# Reading an interface one swap at a time

Target, a C-type lectin domain-containing protein from Neognathae: MLSYSSYILIGLAALSVTCHAASNYPGIFGVPGIPGGDGPRGPPDFLAAQLYNAVANLQHQLLQVEAVLALNGKIRKVGDKIFASNGKKADFASALRTCEEFGGTLATPKNVEENKAIMDIVKQYNQYAFLGIREGEIPGQFKYINSMPLTYSNWRQHQPDGKGREKCVEMFTDGTWNDRKCNVYRLTICEF

Starting design, a minibinder: KKKKKKDDEEEEKKIIMMMIFIRIVKKLRKMLRILAKPIKKMMKKGKGKDGKEIKELSKAVGRVELTLARLQKAMIEMMKKMKQ

Folding the sequences together gives this model.
Amino acid sequence: MLSYSSYILIGLAALSVTCHAASNYPGIFGVPGIPGGDGPRGPPDFLAAQLYNAVANLQHQLLQVEAVLALNGKIRKVGDKIFASNGKKADFASALRTCEEFGGTLATPKNVEENKAIMDIVKQYNQYAFLGIREGEIPGQFKYINSMPLTYSNWRQHQPDGKGREKCVEMFTDGTWNDRKCNVYRLTICEF
Amino acid sequence: KKKKKKDDEEEEKKIIMMMIFIRIVKKLRKMLRILAKPIKKMMKKGKGKDGKEIKELSKAVGRVELTLARLQKAMIEMMKKMKQ
């Protein structure tokens, strides 16, 4: 029986393979699966076509992997973003730290489709969640955690209303936003 | 309280593995986009009939294929443990 440590090692080994190349394109270390094998036929045009088909096939396989992860019921994909939750409540700083430890950040809806995807996770857990948005220097002015101004918002009616006392932002189960103190506990949702 | 500790550890390990898989998926998606552009350009115009560049692109595609295969294997093994 394999332990979870073994699965972690397999995942890290896969990641390590993609990270060790020094060139613009990672080198081959005897990996079977190059289209055409050892005896590729024909001129470079044919080889380029074979590689293009291989890339398309890998993109299709990756889409299938993404679909399996989505069927887990704990992730949502929107374009290139993946939203996922660990099901745990935390204050803002702890939630952000958790997401950063996995190489992501707090879920931050940039449009209606992303807002709906995050809302679906909030509904699934029936728990409000912190967003990657903070109040800036001016009361009532909210920014992304990278300090860029908001380009999208979905405030609940009459919100934000904290006037500098509630510097964090939460999402309700209907997908609308509210300002909130950063030290309350809310569902952790990350984006990748 | 104490009797739920085993179930909580199992769930936490599953979540950690899922987060790792998501990170790998994102890296693979980015690499495939990077590779698709020069390959499509070569195929379309016949420009860059440089056997060296095609070899380098072939190496990169092979690495993506290997990584994806390992990811799929790890996901299958994780799902088998979940059904037990």
């Amino acid at each position: 029986m394999l332990s979870y440590s073994s699965y972690i090692l397999i995942g890290l080994a896969a990641l390590s393979v993609t990270c060790h190349a020094a060139s613009n394109y990672p080198g081959i270390f005897g990996v079977p699966g190059i289209p055409g094998g050892d005896g590729p036929r024909g001129p470079p045009d044919f080889l380029a076509a074979q590689l293009y088909n291989a890339v398309a096939n890998l993109q299709h396989q990756l889409l299938q992997v993404e679909a399996v992860l989505a069927l887990n019921g704990k992730i949502r994909k929107v374009g290139d973003k993946i939203f996922a939750s660990n099901g745990k409540k935390a204050d803002f700083a702890s939630a952000l730290r958790t997401c950063e430890e996995f190489g992501g950040t707090l879920a931050t809806p940039k449009n209606v489709e992303e807002n709906k995807a995050i809302m679906d996770i909030v509904k699934q857990y029936n728990q409000y969640a912190f967003l990657g948005i903070r109040e800036g220097e001016i009361p009532g002015q909210f920014k992304y955690i990278n300090s860029m101004p908001l380009t999208y918002s979905n405030w609940r009616q009459h919100q934000p209303d904290g006037k500098g006392r509630e510097k964090c932002v939460e999402m309700f189960t209907d997908g609308t936003w509210n300002d909130r103190k950063c030290n309350v506990y809310r569902l952790t949702i990350c984006e990748f | 309280k104490k009797k739920k500790k085993k179930d909580d550890e199992e769930e936490e390990k599953k979540i950690i593995m899922m987060m790792i898989f998501i990170r790998i998926v994102k890296k693979l998606r980015k690499m495939l986009r990077i590779l698709a552009k020069p390959i499509k350009k070569m195929m379309k115009k016949g420009k860059g009939k440089d056997g060296k560049e095609i070899k380098e692109l072939s190496k990169a595609v092979g690495r993506v294929e290997l990584t994806l295969a390992r990811l799929q294997k790890a996901m299958i093994e994780m799902m088998k443990k979940m059904k037990q």

Every structure here is modelled, and every verdict on binding comes from a computed estimate of the interface, not from a measurement.

## 1. E12Q

Glu12 of the binder sits on its first helix and forms a salt bridge with the target's Lys88. What happens if E12Q keeps much the same size but removes the charge?

Predicted binding is essentially unchanged, so the starting design remains the working design. Gln12 still rests against Lys88, without the salt bridge. The binder also shifts in the model, and Lys13, Ser58 and Glu77 each lose a target contact. Perhaps the remaining contact with Lys88 makes up for the lost charge pairing.

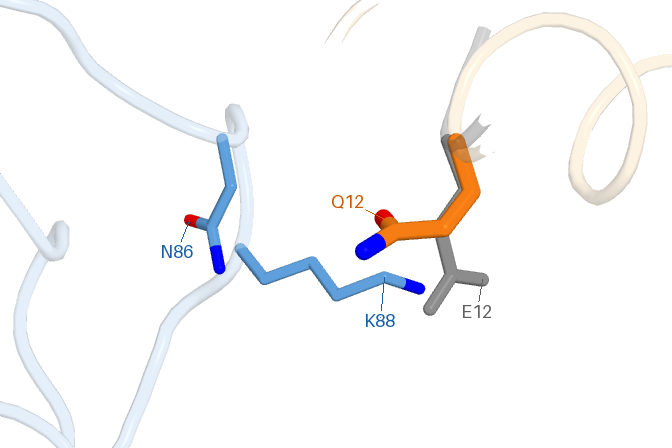
E12Q near the target's Asn86 and Lys88, with the old side chain gray, the new one orange and the target's residues blue. Dashes in these pictures mark polar contacts in a single prediction; only those that persist from model to model count as bonds in the text.

## 2. K13M and K59E

Lys13, on helix 1, lies against the target's Tyr4. Lys59, on helix 2, only brushes Gly27 and Ile34. Does it help to make the first greasy and reverse the charge of the second, with K13M and K59E together?

The pair is predicted to be tolerated, with no real gain, and the working design stays as it is. Met13 keeps Tyr4 and adds Ile8, while Glu59 settles against Pro35. Neither old lysine had a charged partner on the target, which may be why losing them costs so little.

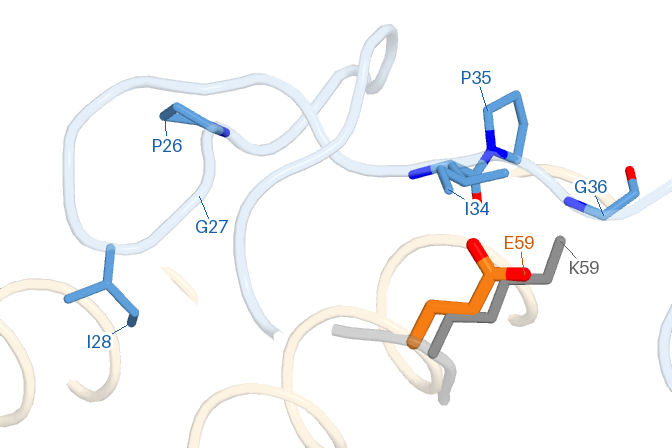
K59E beside the target's Gly27, Ile34 and Pro35.

## 3. R63Q

Arg63 sits on helix 2, lightly touching the target's Val17, His20 and Ala21. Is its positive charge doing anything that an uncharged glutamine could not?

Apparently not much: the swap ranks level with the working design, which is kept. Gln63 makes only slight contact with Val17 and Phe29. The arginine had no salt bridge to lose, so a near-neutral result seems reasonable.

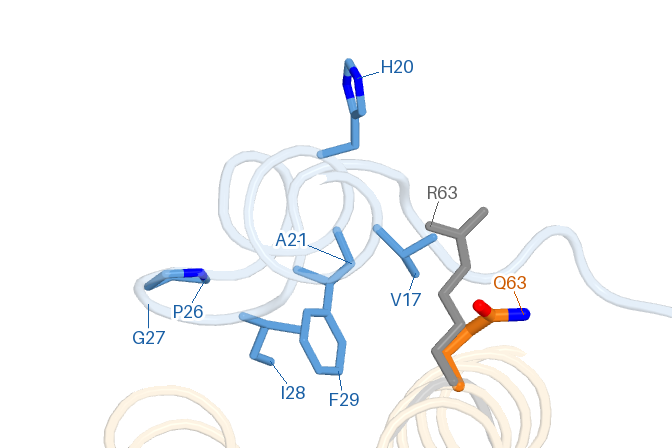
R63Q near the target's Val17, His20, Ala21 and Phe29.

## 4. E56I and A74L

Two helix 2 residues at the margin change together. Glu56 grazes the target's Ser23, and Ala74 grazes Tyr7 and Ile10. Would larger greasy side chains, through E56I and A74L, find more to hold?

The double swap comes out neither ahead nor behind in the prediction, and the working design carries on. Neither Ile56 nor Leu74 keeps a lasting contact with the target, and Ile54 loses its touch on Ala48. Greasy surface probably helps only where it has something to cover.

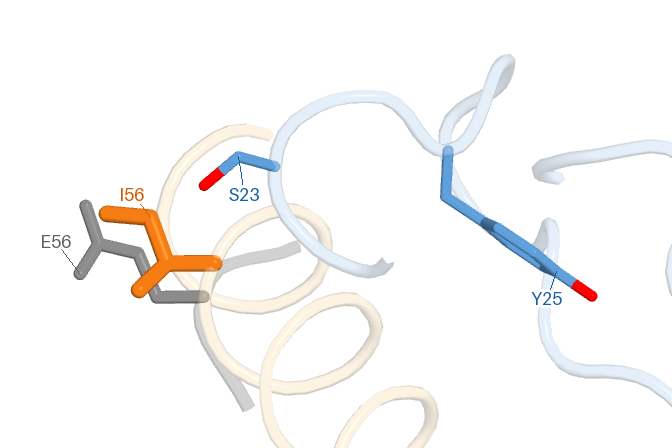
E56I near the target's Ser23 and Tyr25.

## 5. L32D and E53Y

Leu32, on helix 1, nestles against the target's Leu58 and Gln59. Glu53, on helix 2, lightly meets Tyr25. What follows from putting an acid at the first position and an aromatic ring at the second, as L32D and E53Y?

The pair is predicted to be badly damaging, so the working design is unchanged. The model no longer places the binder reliably, leaving no new contacts to interpret. A charge beside Leu58 is a plausible culprit, but the two swaps came together and the blame cannot be divided.

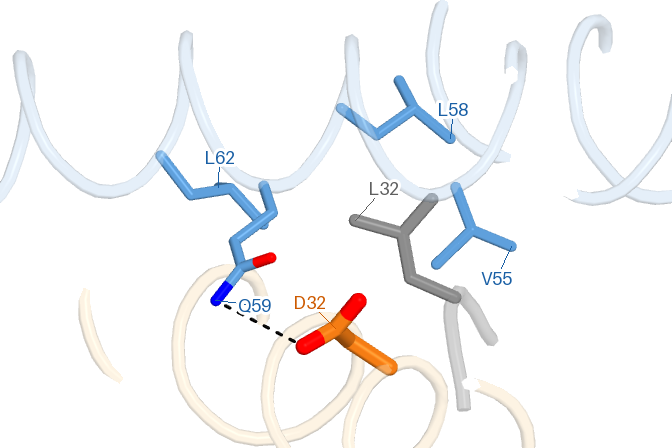
L32D near the target's Val55, Leu58, Gln59 and Leu62.

## 6. G62E

Gly62, on helix 2, has no side chain and just reaches the target's Ile34. Can G62E use the empty space?

It makes no clear difference to predicted binding, and the working design stands. Glu62 lightly touches Phe29, and Lys81 loses its contact with Tyr7. The new charge finds no oppositely charged partner, which may explain why it adds nothing.

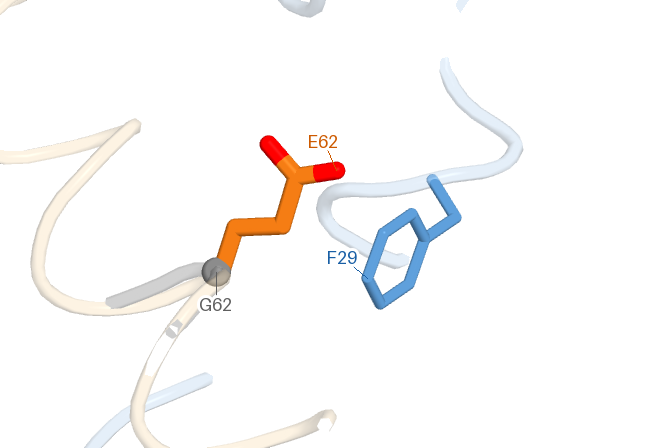
G62E near the target's Phe29.

## 7. L57E

Leu57, on helix 2, lies against the ring of the target's Tyr25. Could a glutamate serve there instead?

This design is a far poorer predicted binder, and the working design is kept. The modelled binder loses any dependable placement, so there are no new contacts to read. Because L57E is the only swap, the drop belongs to it: a charged group is probably a bad exchange for a greasy one here.

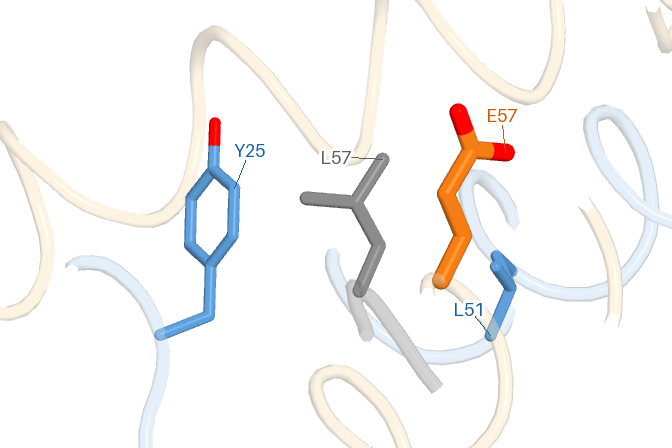
L57E near the target's Tyr25 and Leu51.

## 8. I16V

Ile16, on helix 1, presses against the target's Phe102. How much does it matter if I16V trims that side chain slightly?

Very little: predicted binding is unchanged, and so is the working design. Val16 still meets Phe102. Elsewhere, Arg29 moves close to the target's Lys77, a like charge, and Ile54, Ser58 and Lys81 each lose a contact. Valine is nearly as greasy as isoleucine, which likely keeps this spot satisfied.

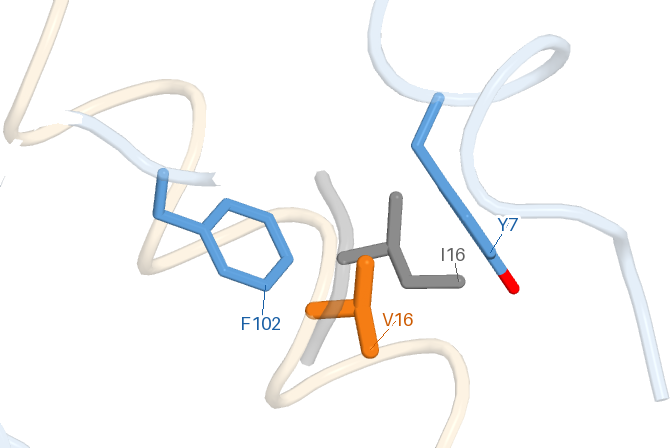
I16V near the target's Phe102 and Tyr7.

## 9. I15D and A74S

Ile15, on helix 1, sits against the target's Asn86, a polar neighbor, with Lys74 nearby. Ala74, on helix 2, grazes Tyr7 and Ile10. What do I15D and A74S do together?

The design ranks better, and both swaps carry forward into a new working design. Asp15 keeps Asn86, forms a salt bridge with the target's Lys74 and hydrogen-bonds to Tyr125. Ser74 holds no lasting contact. The binder shifts too: Met19 reaches Cys190 and Arg23 hydrogen-bonds to the backbone of Glu101, while Lys13, Glu77 and Lys81 lose contacts. The acid's pairing with Lys74 is the likelier source of the gain, though the swaps were not separated.

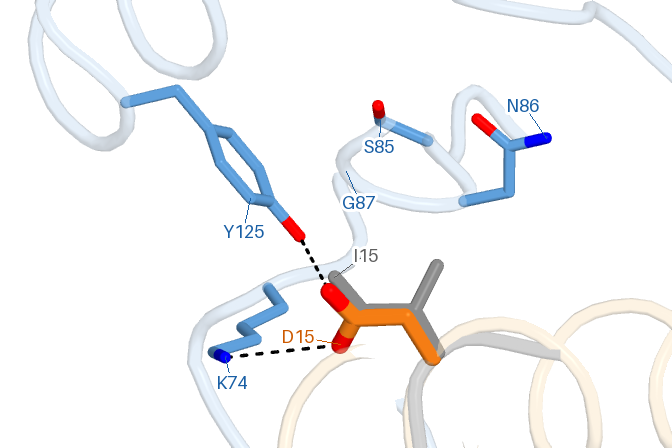
I15D near the target's Lys74, Asn86 and Tyr125.

## 10. D15Q and A36R

Asp15 now has its salt bridge to Lys74, its hydrogen bond to Tyr125 and its contact with Asn86. Ala36, also on helix 1, only skims Val55. Can D15Q give up the charge while A36R reaches out for something new?

The two swaps together rank about even with the working design, so they are not carried forward. Gln15 retains only Asn86. Arg36 hydrogen-bonds to the target's Tyr52 and lies along Tyr52 and Val55, and Glu12 regains a salt bridge with Lys88. These gains may offset the losses at position 15, but the pair cannot show that directly.

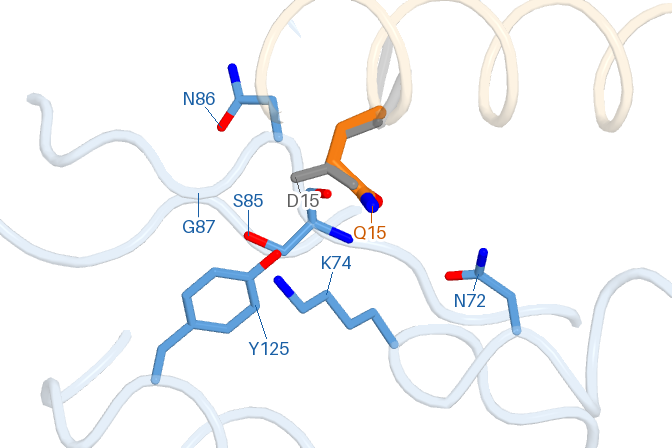
D15Q near the target's Lys74, Asn86 and Tyr125.

## 11. D15Y and V25H

Asp15 is tested again, still paired with Lys74 and Tyr125 and touching Asn86. Val25, further along helix 1, rests on the target's Leu62 and Glu66. What if an aromatic ring replaces the acid, D15Y, and a more polar ring replaces the valine, V25H?

This design falls far behind in the prediction, and the working design stays put. Tyr15 leans on Ser85 and Asn86 but loses the links to Lys74 and Tyr125. His25 actually gains contacts, touching Leu62, Val65 and Glu66 and hydrogen-bonding to the backbone of Leu62. Glu11 also loses its salt bridge with Lys74. Loss of negative charge facing Lys74 may contribute, yet either swap could be responsible.

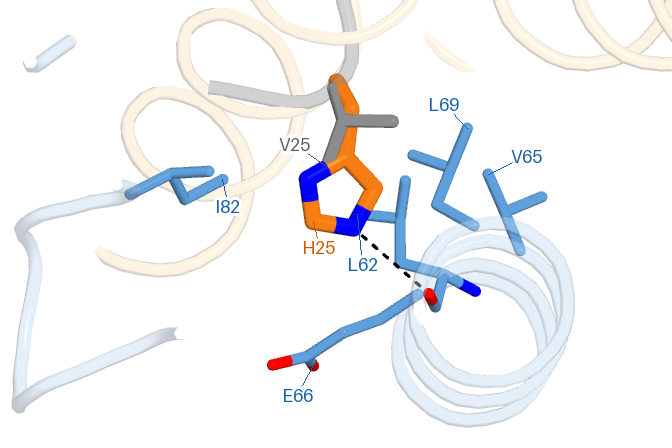
V25H near the target's Leu62, Val65 and Glu66.

## 12. A69D and Q72R

On helix 2, Ala69 faintly touches the target's Ala22, while Gln72 lies across Leu15, Thr18 and Val65. Do a new acid and a new base, A69D and Q72R, improve this stretch?

Predicted binding holds level, and the working design is retained. Asp69 has no lasting contact. Arg72 keeps Leu15 and Thr18, loses Val65 and hydrogen-bonds to Gln61, while Glu12 gains a salt bridge with Lys88. A polar contact gained for a greasy one lost could roughly balance out.

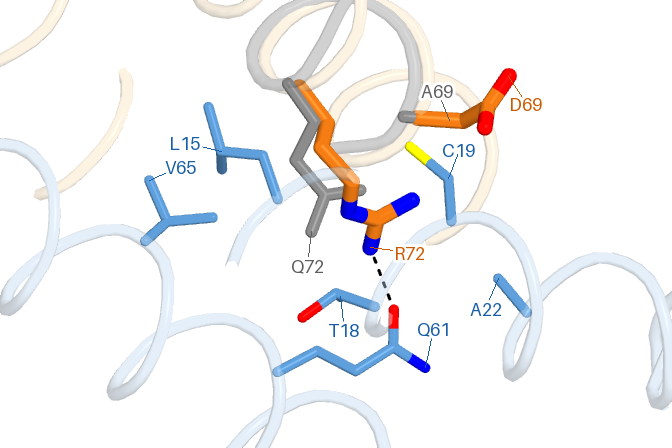
Q72R and A69D near the target's Leu15, Thr18, Ala22, Gln61 and Val65.

## 13. I20N and G48T

Ile20, on helix 1, touches the target's Phe102. Gly48, in the loop between the helices, just meets Pro44. What changes when the first turns polar, I20N, and the second gains a small side chain, G48T?

The result is a much better predicted binder, and both swaps join the working design. Asn20 still touches Phe102, and Thr48 now sits firmly against Pro44. Asp15 adds contact with Tyr125, Leu68 reaches Leu62, and Arg23 gives up its hydrogen bond to Glu101. Threonine's extra bulk may help in the loop, but these contacts hardly account for so large a gain, and neither swap can claim it alone.

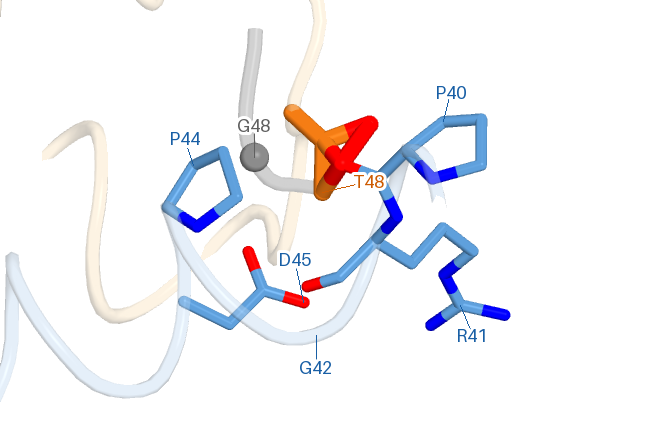
G48T near the target's Pro44 and Asp45.

## 14. I54L

Ile54, at the start of helix 2, rests on the target's Leu47 and Ala48. Leucine has the same number of carbons, branched differently. Does I54L matter?

It ranks worse, so isoleucine stays in the working design. Leu54 touches the same two residues; Ser58 gains Leu51, and Leu68 loses Leu62. The contacts at position 54 do not explain the drop, though a difference in side-chain shape may play a part.

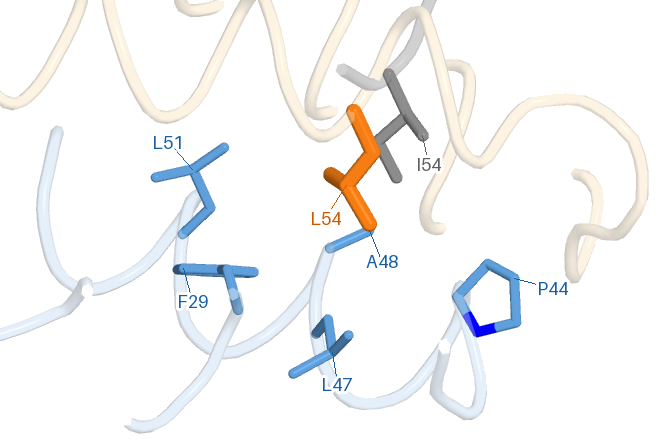
I54L near the target's Leu47, Ala48 and Leu51.

## 15. E12Q

The first swap returns in a changed setting. In the working design, Glu12 touches Lys88 and forms a salt bridge with it. Does E12Q play out the same way beside Asp15, Asn20, Thr48 and Ser74?

This time it is predicted to be advantageous, and Gln12 enters the working design. It hydrogen-bonds to the backbone of the target's Gly87 and touches both Gly87 and Lys88, while Ile16 gains Asn86. The new hydrogen bond may outweigh the lost salt bridge, a contact that was absent when the same swap was made in the starting design.

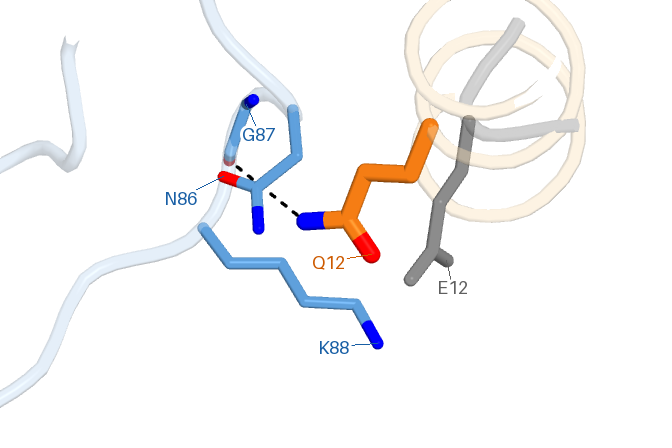
E12Q near the target's Asn86, Gly87 and Lys88.

## 16. I54L and M82E

Ile54 now reaches the target's Leu47, Ala48 and Leu51. Met82, near the end of helix 2, grazes Tyr4 and Asn72. Does leucine fare differently at position 54 when it arrives with a new acid, M82E?

The pair comes out about equal in the prediction, and the working design is not replaced. Leu54 loses Leu51, and Glu82 only skims Ser5. Nearby, Lys80 touches Leu9 and Lys83 touches Ser5. Those small gains may cover the loss, but the contacts do not settle it.

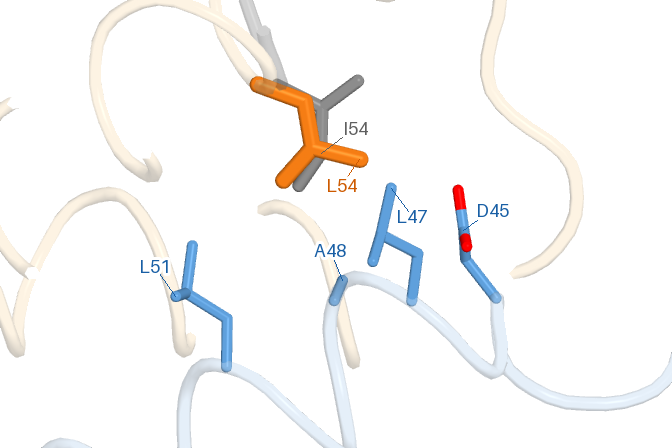
I54L near the target's Leu47, Ala48 and Leu51.

## 17. M75V and M79Q

Two methionines on helix 2 face the target's greasy surface: Met75 against Val65, Val68 and Leu69, and Met79 against Leu12 and Val68. Can M75V, which is shorter, and M79Q, which is polar, do their work?

Predicted binding is greatly reduced, and both methionines stay. Val75 keeps only Leu69, and Gln79 merely skims Val68. Ile16, Met19 and Lys26 also lose contacts, including the salt bridge from Lys26 to the target's Glu66. Less greasy coverage is the likely reason, with the share of each swap unknown.

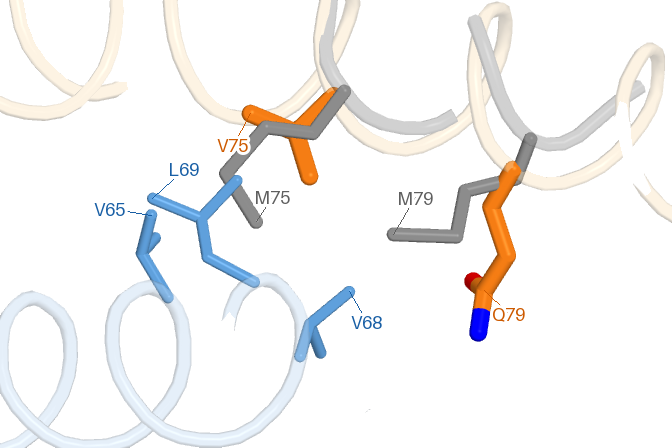
M75V and M79Q near the target's Val65, Val68 and Leu69.

## The design that remains

The overall best is the last working design, with E12Q, I15D, I20N, G48T and A74S. It ranks far better than the starting design.

Final design: KKKKKKDDEEEQKKDIMMMNFIRIVKKLRKMLRILAKPIKKMMKKGKTKDGKEIKELSKAVGRVELTLARLQKSMIEMMKKMKQ

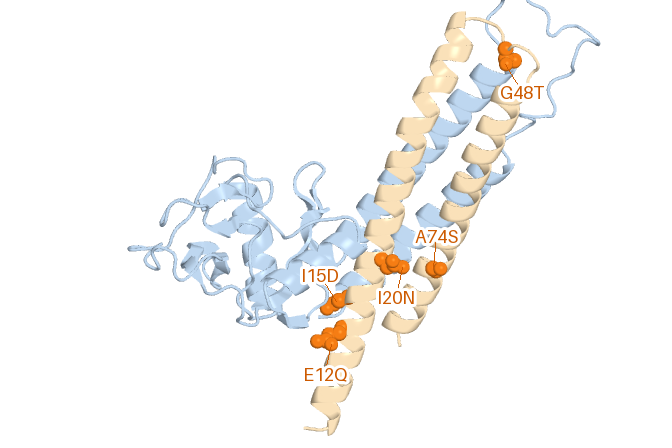
The whole final complex, with the target pale blue, the binder pale orange, and the side chains that differ from the start as orange spheres.

## What this target wants from a binder

The predictions favor two helices with a broad greasy face. On helix 1, Met18, Met19, Ile22, Val25, Leu28 and Leu32 cover target residues such as Leu62, Leu69, Ile82 and Phe192. On helix 2, Met75 and Met79 cover Val65, Val68 and Leu12. Keep these side chains greasy. The clearest warning is L57E, a single swap to a charge with a large predicted cost; L32D and the two methionine swaps point the same way, but only in pairs.

Near Lys74, position 15 seems to suit an acid. Aspartate arrived with a gain, glutamine was tolerated alongside A36R, and tyrosine was part of a damaging pair. At position 12, glutamine is favored in the final setting but was neutral in the original one, so a swap is worth retesting after its surroundings change.

Position 54 favors isoleucine over leucine, at least when leucine comes alone. Position 16 accepts isoleucine or valine. Asn20 and Thr48 are best kept as a pair, since their benefit was never divided. At the margins, positions 59, 62 and 63 tolerate change but offer little predicted reward.